The target is a PemK-like, MazF-like toxin of a type II toxin-antitoxin system: MTWPNQRLWQPYVGLVAVLPRDYYNERDPHARRPTVVVRVRQTDRACLVMTRTSDPLINHTGDIWHDKDPELLCDRQGWWQPHRVHPVDFGAYDDEDTKPHKRMTGDLLARIIAAYEEFA

The starting binder is a 116-residue nanobody: QLQLVESGGGLVQAGGSMRLSCAASGTSNAFGMGWHRQAPGKQRELVAKIVAMVISYDDSVKGRFTISRDNTKNTVYLQMNSLKVEDTAVYYCAAERVINPDKTYWGQGTQVTVSS

Modelled complex:
């Protein structure tokens, strides 16, 4: 009988990381983006991340505006995109290229989660 | 709504190869995609799945089957090599959307028959 190896640490809802595009969407025109974990599924050892854009020239209807917030690795204003959600495996967050990690909490996270669920 | 369209099944001699395809329509991103199979008189079992970058196989097919995914077409493939009579089953594509990923969508199934 073989059991999968389990890691004690795992990503959690609200984890913010600036991810290289290879981790979530190789076709992203930008090399890396701020992301926030909106869902975790332990059985698949994977989570879902929502991306953030700082491009003011696209349509942001339904996106969640978020001003510059260096504590969350966001160096300018931007919009969290409920329609841009991608799977990321737990192991991605062990790599140095995905660090540091920050924790989003409070009203911003609640609005992001509500928007993600409403979009479904 | 997610609709899954399978293709590629049929009859093959033992030792042969076969490739299954499954295209998902109605969403641009799937959370997980994979293949299950059901042999006569047996329960449906997972064969292979891909979630994010992680691929998993049932032990009985490791080294013989390869799952792959083309996210631009929302399509998953199952390359089956070194086929055995025991691989005979109806193969079902399964997928989950990134939105509400707890619901699994199933294809109608495609028969794979391996003759000796």
């Amino acid at each position: 009988m073989t059991w999968p190896n389990q890691r004690l640490w795992q990503p959690y809802v609200g984890l913010v990381a600036v991810l290289p595009r290879d981790y979530y969407n190789e076709r992203d025109p930008h090399a890396r983006r701020p992301t926030v974990v909106v869902r975790v599924r332990q059985t698949d050892r994977a989570c879902l991340v929502m991306t953030r854009t700082s491009d003011p020239l696209i349509n942001h209807t339904g996106d969640i505006w978020h001003d510059k917030d260096p504590e969350l690795l966001c160096d300018r204003q931007g919009w969290w995109q409920p329609h841009r959600v991608h799977p990321v495996d737990f192991g991605a967050y062990d790599d140095e290229d995905t660090k540091p990690h920050k924790r989003m909490t409070g009203d911003l996270l609640a609005r992001i989660i509500a928007a993600y669920e409403e979009f479904a | 709504q997610l609709q899954l369209v399978e293709s590629g099944g049929g009859l093959v001699q033992a030792g042969g190869s076969m490739r299954l395809s499954c295209a998902a329509s109605g969403t641009s991103n799937a959370f997980g995609m994979g293949w299950h199979r059901q042999a006569p008189g047996k329960q449906r079992e997972l064969v292979a799945k891909i979630v994010a970058m992680v691929i998993s196989y049932d032990d009985s097919v490791k080294g013989r089957f390869t799952i792959s995914r083309d996210n631009t077409k929302n399509t998953v493939y199952l390359q089956m090599n070194s086929l055995k009579v025991e691989d005979t089953a109806v193969y079902y594509c399964a997928a989950e959307r990134v939105i509400n990923p707890d619901k699994t969508y199933w294809g109608q199934g495609t028969q794979v028959t391996v003759s000796s």

The site lies mainly on the toxin's strands, where nonpolar Ala46, Leu48, Val85 and Pro87 are accompanied by charged Arg39, Arg41, Asp44 and Asp89. A helix adds Tyr116 and Phe119. The nanobody meets this surface with all three CDR loops, and its numbering is sequential rather than an antibody scheme. Every structure and binding effect here is a computed prediction, not a measurement. Each variant is made from and compared with the current lead, initially the starting binder.

Is V51K a neutral change as far as binding goes?

Prediction: No, it is strongly detrimental. In the current lead, CDR2's Val51 rests against target Asp44. Lysine might seem a natural partner for that acid, but the variant has no reliable bound pose. Binder Lys49 already pairs with the aspartate, so a second long cation may crowd the spot.

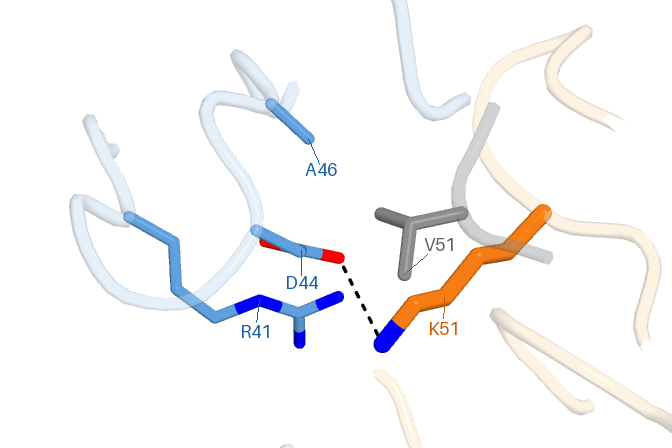
V51K beside target Arg41, Asp44 and Ala46, with the old side chain gray, the new one orange and target residues blue. In every panel, a dashed line is a polar contact in that particular model; only those that persist from model to model count as bonds in the text.

Does N29Y reduce the binder's affinity for the target?

Prediction: Yes, it reduces it. Asn29 in CDR1 only grazes target Val85 and His86, and with tyrosine there the binder's placement becomes uncertain. A bulky, rigid ring may be hard to accommodate at this edge.

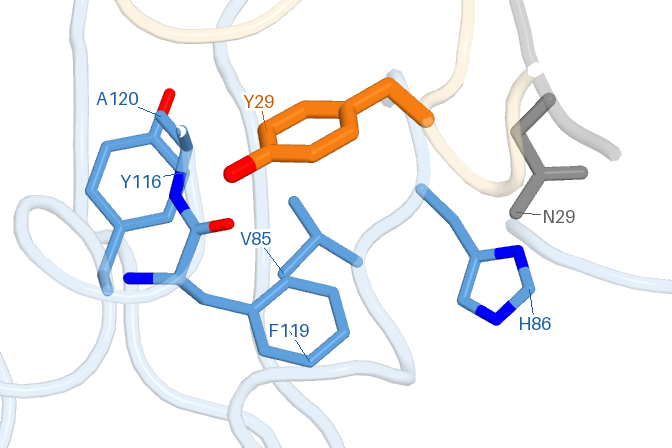
N29Y overlaid on the current lead's pose, near target Val85, His86 and Phe119.

Is the F31R variant a stronger binder than the current lead?

Prediction: No, much weaker. CDR1's Phe31 lies against target Arg41, Ala46, Leu48 and Pro87, whereas the arginine variant yields no convincing complex. The likely cost is losing a ring from a largely nonpolar patch while bringing positive charge near target Arg41.

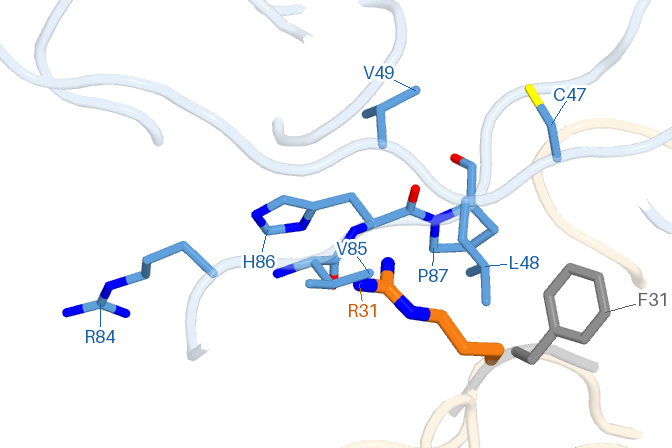
F31R overlaid on the current lead's pose, near target Leu48, Val85 and Pro87.

Would one anticipate the E96Y variant to bind less well than the current lead?

Prediction: Yes, far weaker binding is anticipated. Glu96 in CDR3 forms a salt bridge with target Arg41, despite sitting near the like charge of target Asp44. Tyrosine cannot supply that bridge, and no dependable pose emerges, suggesting that the attraction outweighs the repulsion.

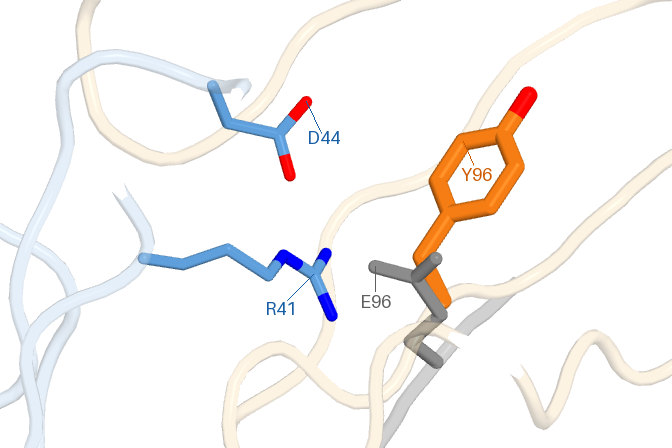
E96Y overlaid on the current lead's pose, near target Arg41 and Asp44.

What is the effect of A52Y on binding, in brief?

Prediction: Strongly negative. CDR2's small Ala52 fits against target Pro87, Val88 and Asp89. The tyrosine variant cannot be placed with confidence, perhaps because the loop approaches this strand too closely to suit a large ring.

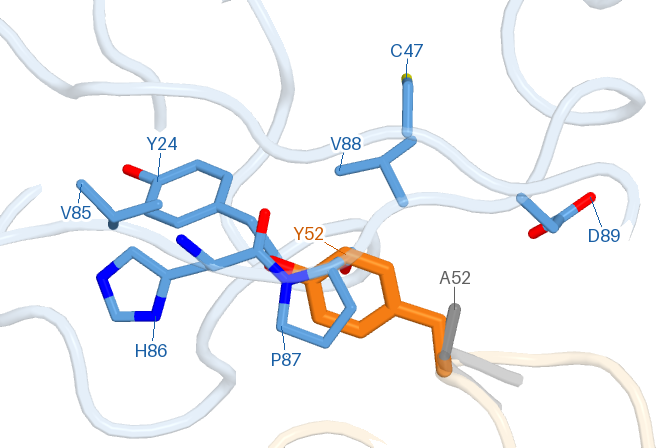
A52Y overlaid on the current lead's pose, near target Pro87, Val88 and Asp89.

What does N29Q do to the binder's affinity?

Prediction: Nothing meaningful; affinity holds steady. Where binder Asn29 brushes target Val85 and His86, the longer glutamine makes a hydrogen bond to His86. An exposed bond like this may gain little over bonding to water. The current lead keeps Asn29.

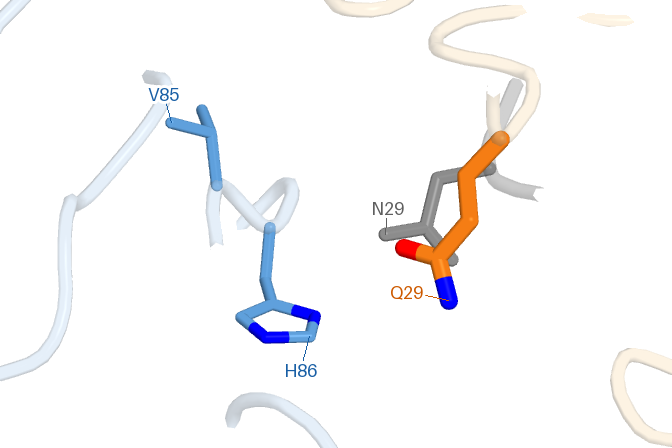
N29Q beside target Val85 and His86.

Is V51E neutral for binding?

Prediction: No, it is highly detrimental. Glutamate puts an acid where binder Val51 touches target Asp44, and the model settles on no trustworthy arrangement. Repulsion may contribute, but since lysine also fares badly, the position probably prefers a compact, uncharged side chain.

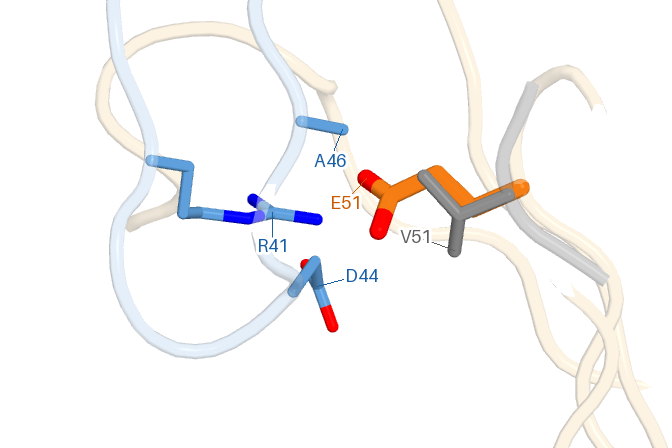
V51E overlaid on the current lead's pose, near target Arg41, Asp44 and Ala46.

Does N100G reduce affinity for the target?

Prediction: Yes, it reduces it. CDR3's Asn100 makes only glancing contact with target Tyr116 and Ala120, yet glycine leaves the binding mode unresolved. Those contacts do not explain the loss; glycine may make the loop too flexible.

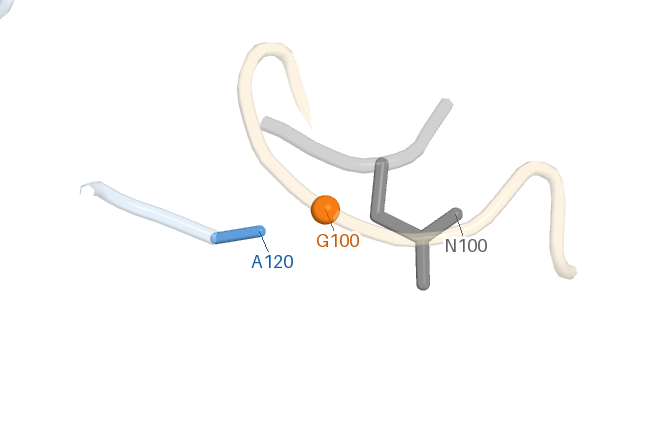
N100G beside target Ala120.

Does the A30I variant bind more strongly than the current lead?

Prediction: Yes, more strongly. Alanine and isoleucine at this CDR1 position both just skim target Pro87, so direct contact offers little explanation. The neighboring binder Phe31 gains contact with target Asp44, hinting that the branched side chain helps position the loop. A30I joins the current lead.

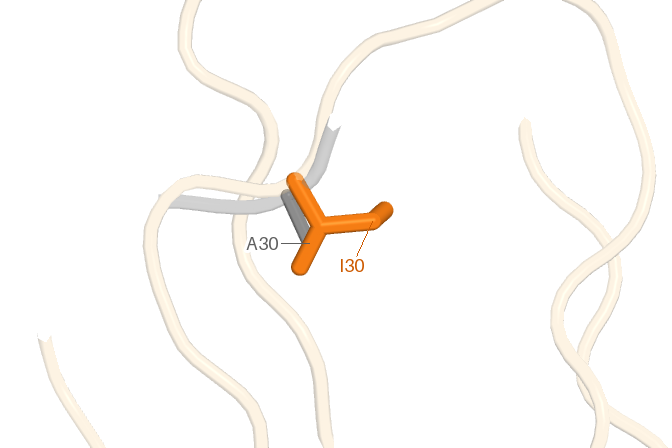
A30I, with no target residue close enough to be drawn.

Would one expect the I99Y variant to bind less well than the current lead?

Prediction: No; one would expect far better binding. CDR3's Ile99 leans on target Tyr116, Phe119 and Ala120. Tyrosine keeps the two aromatic partners, adds packing with target His83 and Val85, and hydrogen-bonds to the backbone of Pro82 and His83. Its ring plausibly fills the space between helix and loop more fully. Elsewhere, binder Val54 meets target Asp89, and binder Asp102 gains a salt bridge to target Arg41. I99Y is carried forward.

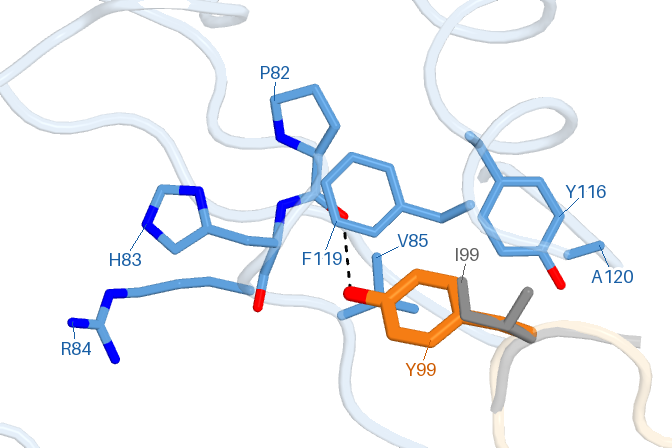
I99Y among target Pro82, His83, Val85, Tyr116 and Phe119.

What is the effect of S56D on binding?

Prediction: Neutral. CDR2's Ser56 has no lasting target contact, while aspartate forms a salt bridge with target Arg45. Other shifts may cancel that gain: target Arg41 loses its bridge to binder Asp102 and has the positive binder Lys49 close by. Binder Met53 also replaces Val54 against target Asp89. The edit is not kept.

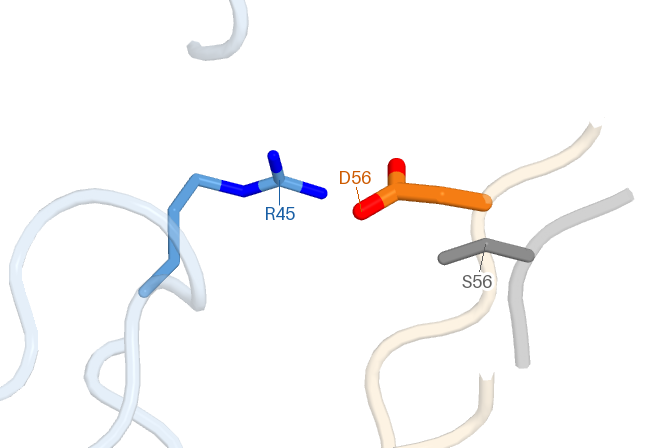
S56D beside target Arg45.

What does P101D do to affinity for the target?

Prediction: Lowers it. CDR3's Pro101 rests on target Arg39 and makes a backbone hydrogen bond to Arg41. Aspartate keeps both interactions and forms salt bridges with both arginines. However, binder Asp102 loses its bridge to target Arg39, binder Val51 leaves target Asp44, and binder Tyr99 loses its hydrogen bond to target His83. Proline's hold on the loop's shape may be worth more than extra charge pairing.

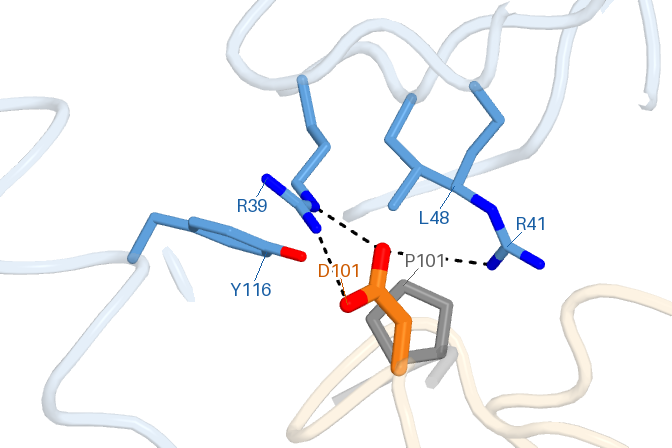
P101D beside target Arg39, Arg41, Leu48 and Tyr116.

Is F31N a neutral edit as far as binding goes?

Prediction: No, it is severely detrimental. Binder Phe31 now contacts target Arg41, Asp44, Ala46, Leu48 and Pro87, and with the small, polar asparagine no credible pose remains. Together with the arginine result, this points to a need for a large hydrophobic side chain.

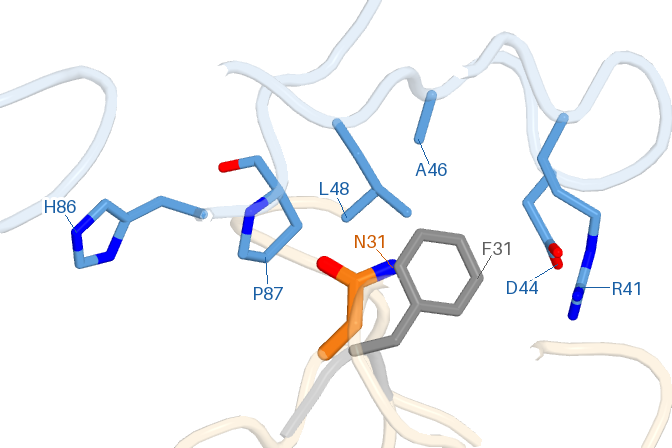
F31N overlaid on the current lead's pose, near target Arg41, Ala46, Leu48 and Pro87.

Does A52F reduce the binder's affinity?

Prediction: Yes, it reduces it. Phenylalanine retains alanine's contacts with target Pro87, Val88 and Asp89 and adds Ala46. But binder Val54 and Pro101 lose their packing with target Asp89 and Arg39, respectively, and binder Asp102 loses its bridge to target Arg41. As with tyrosine, bulk here seems to disturb the wider fit.

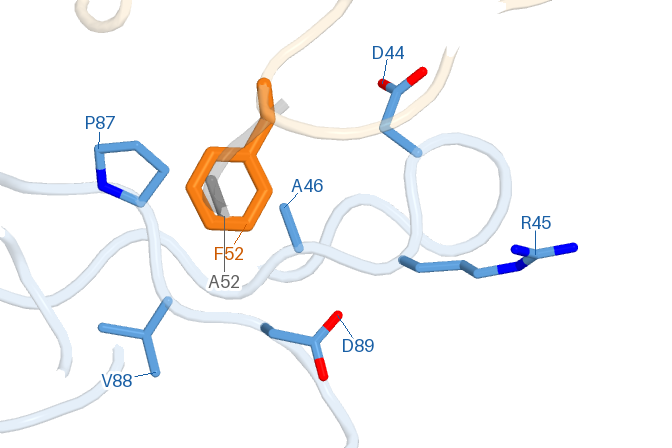
A52F beside target Ala46, Pro87, Val88 and Asp89.

Is the P101S variant a stronger binder than the current lead?

Prediction: No, weaker. Serine hydrogen-bonds to target Arg39 but gives up proline's packing there and its backbone bond to target Arg41, which also loses its bridge to binder Asp102. Both replacements for proline cost a neighboring salt bridge, supporting the idea that its ring organizes CDR3.

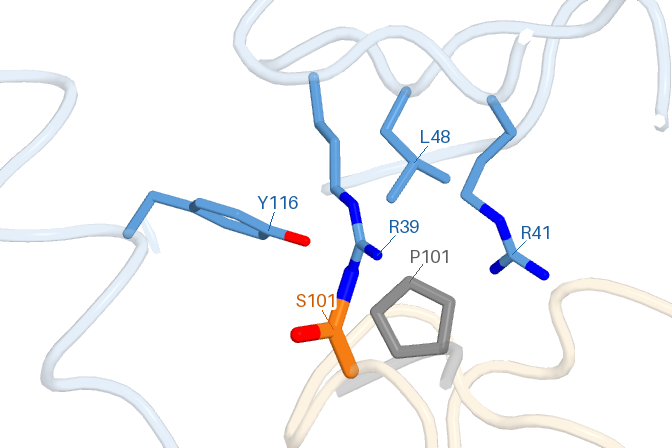
P101S beside target Arg39, Arg41, Leu48 and Tyr116.

Would one anticipate weaker binding from Y99F than from the current lead?

Prediction: No, comparable binding is anticipated. Phenylalanine preserves the packing with target His83, Val85, Tyr116 and Phe119 but lacks the hydrogen bonds to the Pro82 and His83 backbone. Binder Pro101 also slips off target Arg39. The aromatic ring, more than the hydroxyl, therefore seems responsible for the advantage over isoleucine. The current lead keeps Tyr99.

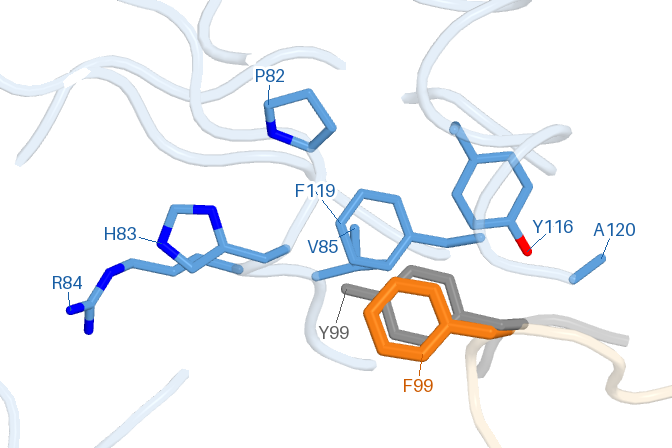
Y99F among target Pro82, His83, Val85, Tyr116 and Phe119.

What is the effect of M53R on binding?

Prediction: Positive. CDR2's Met53 hardly reaches target Asp22 and Asp89. Arginine lies against target Tyr23 and Asp89 and forms salt bridges with Asp89 and Asp95, so its length and charge appear to suit this acidic patch. Binder Pro101 gains packing with target Arg41, although the like charge of binder Lys49 also comes near that arginine. M53R is kept.

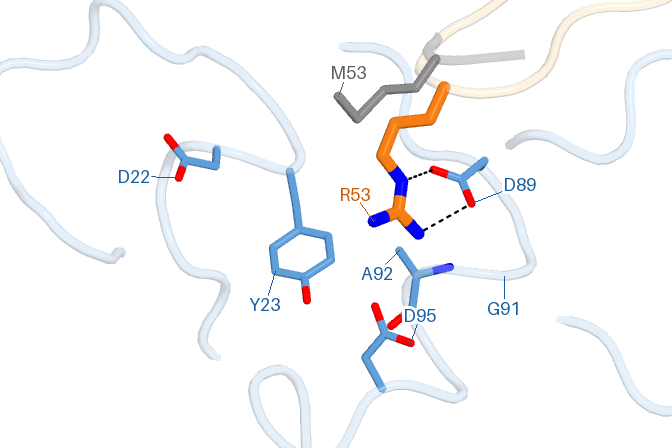
M53R beside target Asp22, Tyr23, Asp89 and Asp95.

The best design overall combines A30I, M53R and I99Y, has a confidently modeled interface, and is predicted to bind far better than the start: QLQLVESGGGLVQAGGSMRLSCAASGTSNIFGMGWHRQAPGKQRELVAKIVARVISYDDSVKGRFTISRDNTKNTVYLQMNSLKVEDTAVYYCAAERVYNPDKTYWGQGTQVTVSS

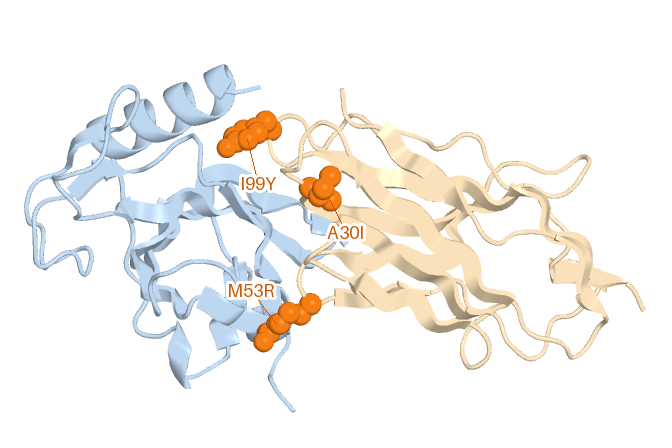
The whole final complex, with the target pale blue, the binder pale orange and side chains that differ from the start as orange spheres.

For this target, the predictions favor two aromatic anchors on the binder: Phe31 on the patch around target Leu48 and Pro87, and tyrosine or phenylalanine at 99 against target His83, Val85, Tyr116 and Phe119. They also favor matched charges, with binder Arg53 facing target Asp89 and Asp95, and binder Glu96 facing target Arg41. Binder Lys49 and Asp102 add salt bridges and Val98 adds packing, though no variant tests them. Isoleucine at 30, asparagine at 100 and proline at 101 are preferred, possibly for loop shape.

The predictions argue against charge at binder position 51, aromatic bulk at 29 or 52, polar residues at 31, and edits likely to loosen CDR3. An added hydrogen bond or salt bridge does not ensure better predicted binding, so weigh each against what the rest of the interface gives up.